Substitutions in a minibinder against a Helotiales ubiquitin-like domain-containing protein

The binder covers a patch of strands on the target, together with part of a neighboring helix and a stretch near the end of the chain. The target is a ubiquitin-like domain-containing protein from Helotiales, and the binder is a 93-residue minibinder.

Target sequence: MWKPQDIQSTALTLRFKHGKHTILLFAESSTPFSTIKTNLLDTLRERYPDGFPVGKDQTVTEIPTDITELALAEPTDQYDLSKGWTELDIGGHITETPASMRLKDGAQVAFAFKWDDDAMPEFYVESPDLSELYGDEA

Starting binder sequence: SNWKLVSEETKTLKTKAGIELKVTVRKSENPETDTVRLVVDIEDPLGNTYYANIYDPKELFKSYEVRVNRDDPRAARIELANGSIVGVRIIKQ

Here is the predicted structure of the unmutated complex.
């Protein structure tokens, strides 16, 4: 599909989710999460210049400027998203990567904003009704 | 932060089942890094959104084509100037 100089054949597709919204980012497995978070926040600001609807209440919230205010989570059970999300422990180590956190191509990653180190981030994700989307006849 | 919008195209694509998708493709440039980005923004009738960035050197963009994958309506395909096709796909579990 692609010539080497423009799109890396080893790039991962990461699916960042909150509510009904999915942001697709392409990253190398060695790309640090500091860069990935920066790109996610930039993408969110571009798409949602007036703020992002956060949580079940869809409260329009100002998008953080600091990557420390962005929390990420992986599925607790990758085969059953109803079991919720487990926060990725990126901590203060800006060198953590998809490889070091064992994320694979196509990984689903919930995101949430946190403005208080003591607050638990709310990883709210809605699953689309795939039966309606798959109703297309071939 | 330094992305400058160059062009934007919005159209409605309809699946065989009659599901209407609003698809927007934006071309942006960053003159400080001499890079080009295509953004694909898809919204379905249930309010789900899918937003993807595709980075490409400026001189490879010749044309693009947005298509709905029958098995995954969130997929999009972009044809580069060298004839290569880059698909934006959402991997289904």
């Amino acid at each position: 599909m692609w010539k080497p100089q423009d799109i890396q054949s080893t790039a991962l597709t990461l699916r960042f989710k909150h509510g009904k919204h999915t942001i697709l980012l392409f990253a190398e497995s060695s790309t640090p999460f500091s860069t990935i978070k920066t790109n996610l926040l930039d993408t969110l600001r571009e798409r949602y210049p007036d703020g992002f609807p956060v949580g079940k209440d869809q409260t329009v919230t100002e998008i953080p400027t600091d990557i420390t205010e962005l929390a990420l989570a992986e599925p607790t059970d990758q085969y059953d998203l109803s079991k919720g999300w487990t926060e990725l422990d990126i901590g203060g180590h800006i060198t953590e990567t998809p490889a070091s956190m064992r994320l694979k191509d196509g990984a689903q990653v919930a995101f949430a904003f946190k403005w208080d180190d003591d607050a638990m981030p709310e990883f709210y994700v809605e699953s689309p009704d795939l039966s309606e989307l798959y109703g297309d006849e071939a | 932060s330094n992305w400058k919008l160059v062009s934007e195209e919005t159209k409605t694509l309809k699946t065989k089942a009659g599901i209407e998708l609003k698809v927007t493709v934006r071309k942006s440039e960053n003159p400080e890094t001499d890079t080009v980005r295509l953004v694909v923004d898809i919204e379905d009738p249930l309010g789900n959104t899918y937003y993807a960035n595709i980075y490409d050197p400026k001189e490879l963009f010749k044309s693009y084509e947005v298509r709905v994958n029958r098995d995954d309506p969130r997929a999009a395909r972009i044809e580069l100037a060298n004839g290569s096709i880059v698909g934006v796909r959402i991997i289904k579990q």

At the start, the binder's fourth strand pairs with a target strand through backbone hydrogen bonds, from binder T49 and Y51 to target K20, T22 and L24. Each round makes one or more substitutions in the best binder so far, called the baseline, and compares the two. All structures and binding outcomes here are computed predictions, not measurements.

Round 1. Does D41N strengthen the binder's hold on the target?

Result: No, predicted binding gets weaker. D41, on the binder's third strand, lies against target R47 and forms a salt bridge with it. Asparagine is about the same size but neutral, and it makes only a hydrogen bond to that arginine as the pose shifts. The lost charge pairing is the likely cost. The starting design remains the baseline.

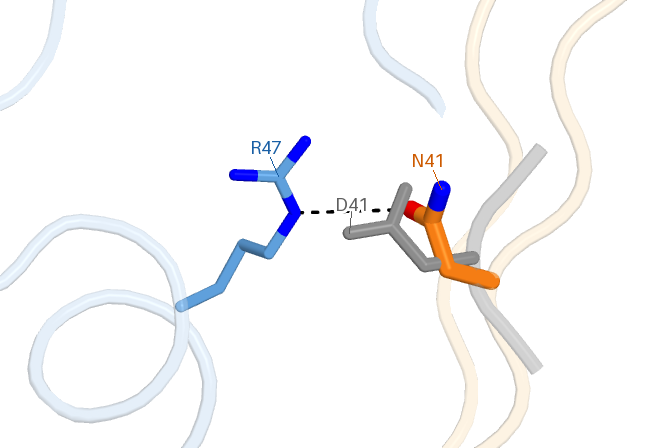
D41N is shown beside target R47, with the old side chain in gray, the new one in orange and the target residue in blue. Throughout, dashed lines are the polar contacts of just the one model drawn; the text goes by what most predictions agree on, which may be fewer bonds.

Round 2. Is the variant with K16A and I91T a stronger binder than the baseline?

Result: No, the two are predicted to be about equivalent. Binder K16, in a loop, only grazes target E137, and alanine has no lasting contact. On the seventh strand, I91 brushes target R15, whereas threonine brushes target P128 in a shifted pose. Such marginal contacts seem to count for little, and neither substitution is kept.

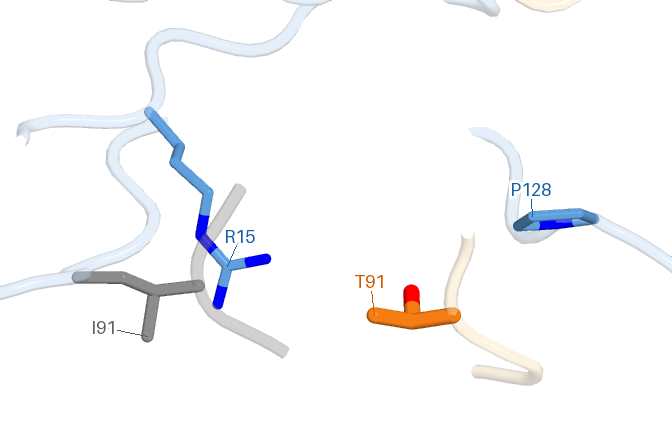
I91T is shown with target R15 and P128, the old binder overlaid on the new pose.

Round 3. Is the I90Q variant worse at binding than the baseline?

Result: No, they are modelled as comparable. I90, on the binder's seventh strand, has no regular partner on the target. The more polar glutamine just reaches target R15, apparently too lightly to matter, and the baseline stands.

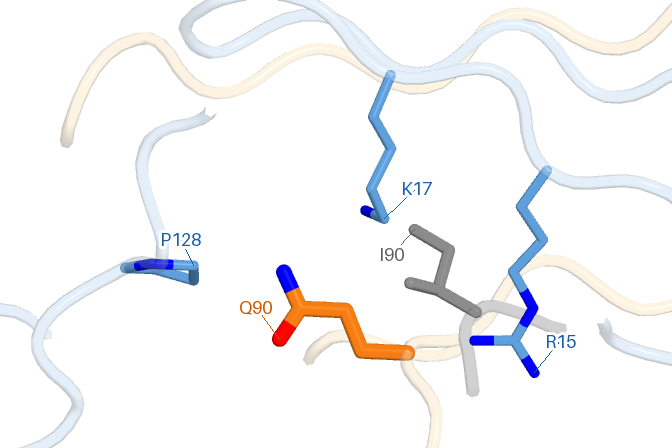
I90Q is shown with target R15, K17 and P128, the old binder overlaid on the new pose.

Round 4. What's the binding verdict on R70E?

Result: Indifferent, with no real change predicted. The substitution reverses a charge in a binder loop, but neither arginine nor glutamate stays in contact with the target, which probably explains the tolerance. R70 is retained.

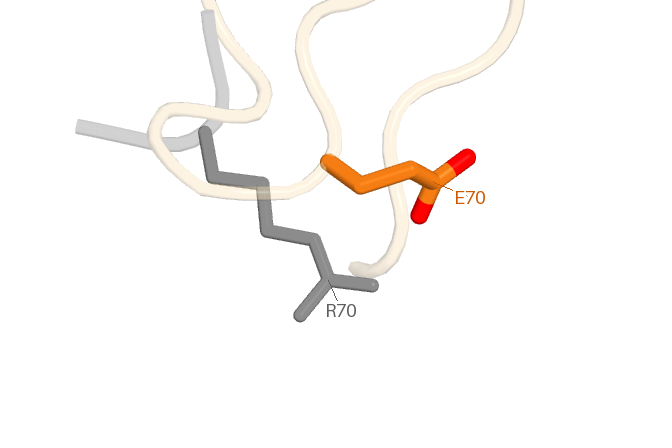
R70E is shown with the old binder overlaid on the new pose and no target residue near enough to draw.

Round 5. Would D41E tighten or loosen the grip on the target?

Result: Likely neither, according to the prediction. Glutamate is one carbon longer than aspartate, yet it keeps both the packing and the salt bridge with target R47. Set beside D41N, this suggests that negative charge matters more here than exact length. The baseline keeps D41.

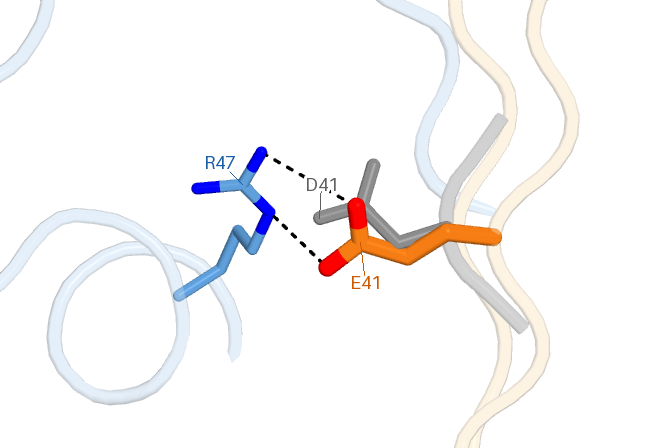
D41E is shown beside target R47.

Round 6. At a best estimate, does Y50R with P73A strengthen, weaken or preserve binding?

Result: It preserves binding, by the computed estimate. Y50, on the binder's fourth strand, rests on target T22. Arginine gives that up and brings a positive charge near target R15 and K17, which would normally be unfavorable. The pose moves, however, and a new contact between binder N48 and target K20 may compensate. Binder loop position 73 has no stable contact before or after. Neither substitution is carried forward.

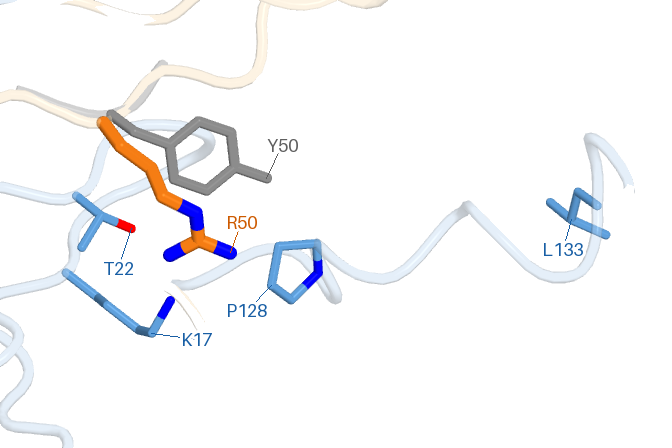
Y50R is shown with target K17, T22, P128 and L133.

Round 7. Do T49Y and Y50F together strengthen the binder's hold?

Result: No, predicted binding gets far weaker. On the fourth strand, binder T49 hydrogen-bonds to target H21. Tyrosine keeps the backbone bonds to target K20 and T22, but replaces the H21 bond with packing against target H21 and R47 and a hydrogen bond to R47. Binder F50 rests on target T22 as Y50 does, and binder V86 meets target F26 in the shifted pose.

The added contacts evidently do not rescue the design. The lost H21 bond or the bulk of a ring at position 49 is a plausible cause, though Y50F could also contribute. Both are dropped.

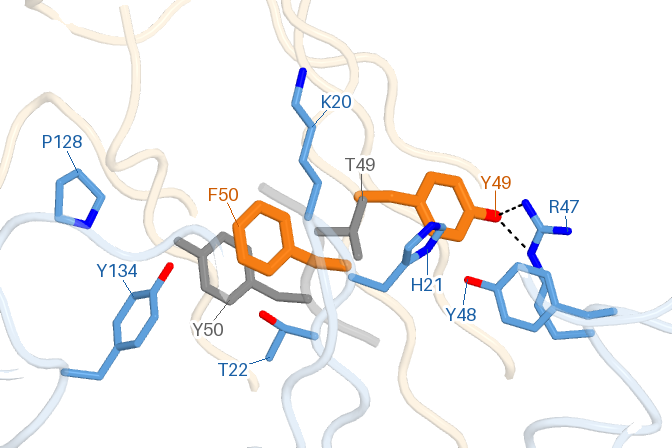
T49Y and Y50F are shown among target residues including K20, H21, T22 and R47.

Round 8. Is the variant with K16A alone a stronger binder than the baseline?

Result: No, it is computed to be roughly equivalent. Shortening this loop lysine again removes a faint contact with target E137. As in round 2, that contact appears dispensable, and the baseline is unchanged.

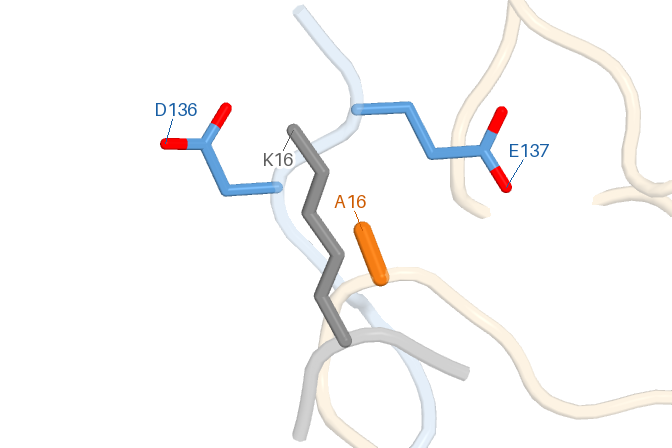
K16A is shown with target D136 and E137, the old binder overlaid on the new pose.

Round 9. Is the variant with A17P and T49H worse at binding than the baseline?

Result: Yes, it is predicted to be worse. Binder loop position 17 makes no consistent contact as alanine or proline. H49 preserves the backbone pairing with target K20 and T22, but leans on target H21 without threonine's hydrogen bond. As the pose shifts, binder Y51 loses its packing against target T43, while binder R26 gains a salt bridge and a hydrogen bond to target E46, and binder S28 also hydrogen-bonds to E46.

Both rings tried at position 49 lose the H21 bond and accompany weaker predicted binding. This suggests that threonine fits better, although neither ring is tested alone. The pair is discarded.

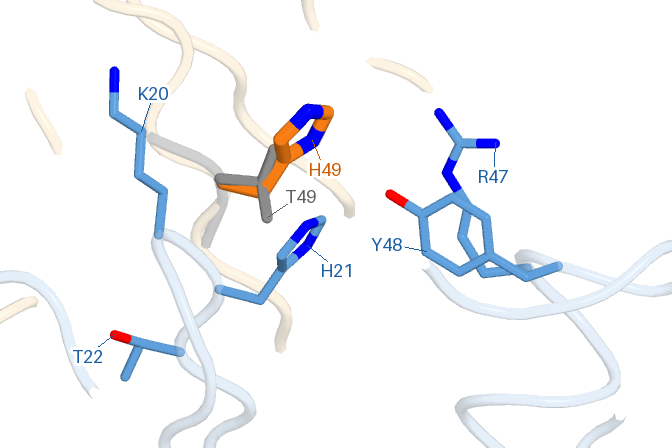
T49H is shown with target K20, H21, T22, R47 and Y48.

Round 10. What's the binding verdict on L60V with R70K?

Result: Indifferent, as modelled binding hardly changes. Both are conservative substitutions in binder loops, and neither position engages the target steadily before or after. The baseline stays as it is.

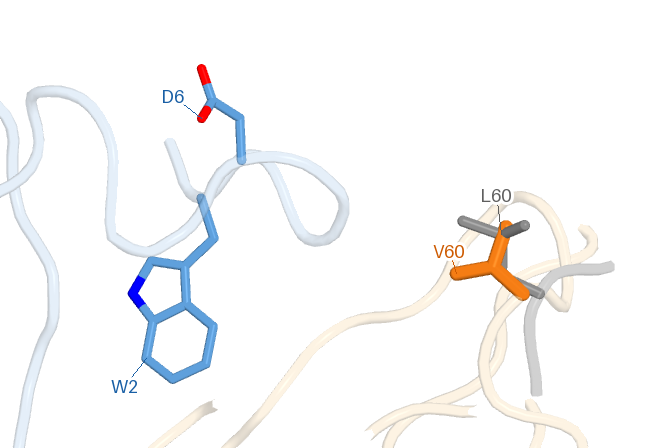
L60V is shown with target W2 and D6.

Round 11. Would L46A tighten or loosen the grip?

Result: Neither is expected. Binder L46, in a loop, makes a backbone hydrogen bond to target K20 and lies against target E132. Alanine keeps the bond and settles against target L133 instead. A backbone bond does not need a large side chain, which may be why trimming is tolerated. The substitution is not adopted.

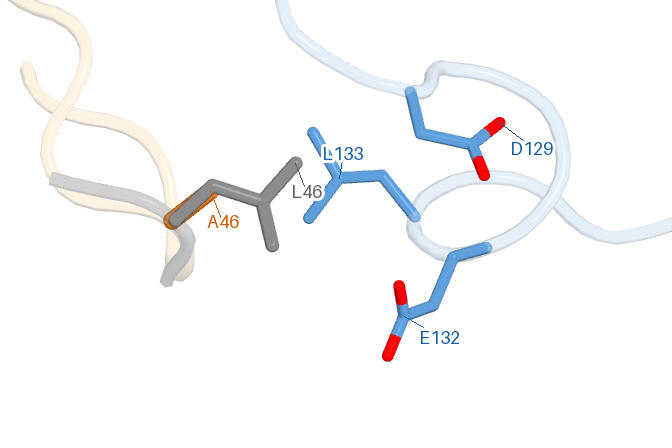
L46A is shown with target D129, E132 and L133.

Round 12. At a best estimate, does A81D strengthen, weaken or preserve binding?

Result: It strengthens binding greatly, by the computed estimate. A81 sits in a binder loop with no lasting target contact. Aspartate forms a salt bridge with target K17 and nestles against target P128. The pose adjusts, and binder N53 loses its hydrogen bond to target T43. The likely explanation is that an acidic partner for the lysine adds an anchor worth much more than the lost bond. The A81D variant becomes the baseline.

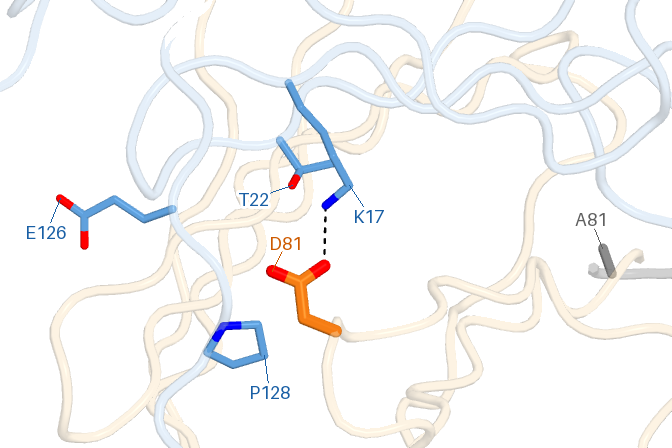
A81D is shown with target K17, T22, E126 and P128, the old binder overlaid on the new pose.

Round 13. Do A76D and N82S strengthen the binder's hold?

Result: No, predicted binding stays roughly where it is. Position 76, on the binder's sixth strand, has no stable contact in either form, so this aspartate finds no partner. Binder loop residue N82 skims target L130, L133 and Y134, and serine sits more firmly against Y134 without evident benefit. Neither is kept.

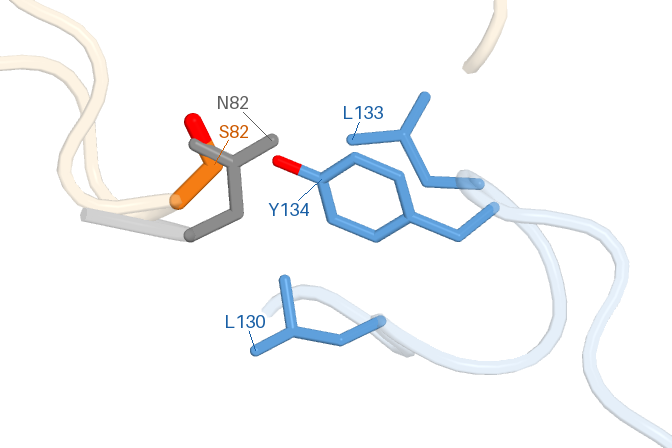
N82S is shown with target L130, L133 and Y134.

Round 14. Is the variant with D56V and E79L a stronger binder than the baseline?

Result: Yes, it is predicted to be stronger. In the baseline, E79 on the binder's sixth strand forms a salt bridge with target R15. Leucine exchanges this for packing against target T13 and R15, both of which offer nonpolar surface despite their polar groups. Binder A52 and A76 also come to rest on target F26. Position 56, on the fourth strand, has no regular contact either way.

A closer nonpolar fit over the target's strands may outweigh the salt bridge, but neither substitution is tested alone, so the credit belongs to the pair. Both join A81D in the baseline.

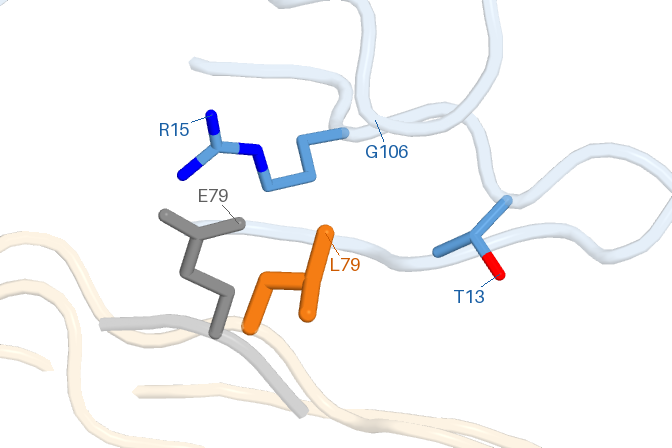
E79L is shown with target T13, R15 and G106.

Round 15. Is the variant with I19R and I78L worse at binding than the baseline?

Result: No, they are comparable in the prediction. Binder I19, on the second strand, lies against target Y134. Arginine instead forms a salt bridge with target D129, hydrogen-bonds to S131 and touches E132. On the sixth strand, L78 covers target L24 as I78 does. In the shifted pose, binder T15 and A17 reach target E132 and binder L46 meets target D129, while binder Y50 leaves target L24. The contacts do not explain why so much new interaction brings no gain. The baseline is retained.

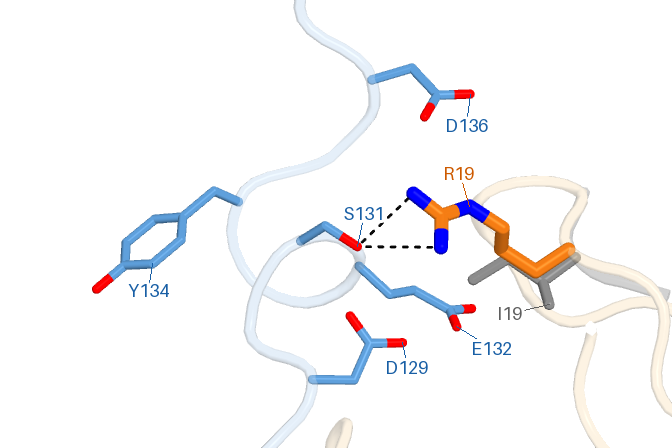
I19R is shown with target D129, S131, E132, Y134 and D136.

Round 16. What's the binding verdict on G47D with N82K?

Result: Indifferent, with no real change in computed binding. Position 47, on the binder's fourth strand, only grazes target K20 as glycine or aspartate. At binder position 82, lysine replaces a faint touch on target S131 with packing against target L130. Binder R77 gains a salt bridge with target D105 and binder L80 a backbone hydrogen bond to target R15, but binder Y50 parts from target L24. These changes may offset one another, and neither substitution is kept.

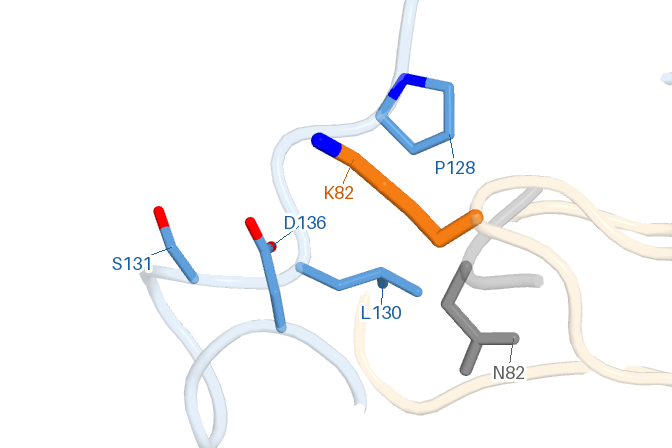
N82K is shown with target P128, L130, S131 and D136.

The best design overall comes from round 14. It carries D56V, E79L and A81D, and is predicted to bind far better than the start, with a confidently modelled interface.

Final binder sequence: SNWKLVSEETKTLKTKAGIELKVTVRKSENPETDTVRLVVDIEDPLGNTYYANIYVPKELFKSYEVRVNRDDPRAARILLDNGSIVGVRIIKQ

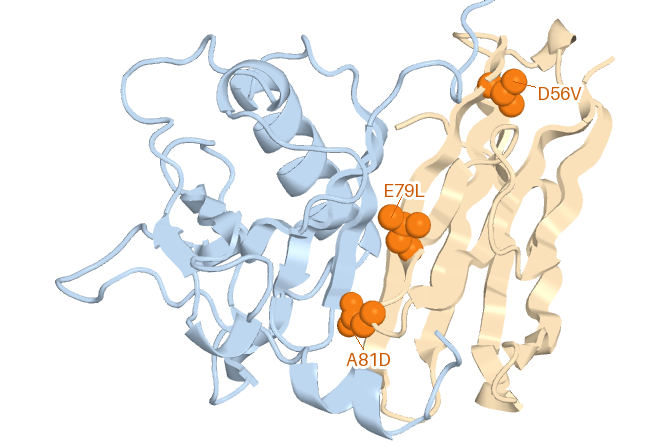
The final complex is shown with the target in pale blue, the binder in pale orange and the side chains that differ from the start as orange spheres.

What does this target want from a binder?

The predictions favor an interface built on strand pairing, with binder T49 and Y51 bonded to the backbone of target K20, T22 and L24. At position 49 they appear to prefer a small polar side chain that can hydrogen-bond to target H21. Binder Y51 also lies against target I23, T43 and R47, and joins binder R37 and N53 in engaging target E46, though those three binder positions are never varied.

They also favor two acidic anchors: aspartate or glutamate at binder position 41 for target R47, and aspartate at 81 for target K17. Over the target's strands, the best design uses nonpolar side chains, with binder A52 and A76 on target F26, binder I78 on target L24, and binder L79, introduced alongside V56, on target T13 and R15.

The predictions argue against neutralizing position 41 and, less certainly, against bulky rings at 49. They show little reward for adding charges that have no partner, or for collecting more contacts along the target's tail from D129 onward.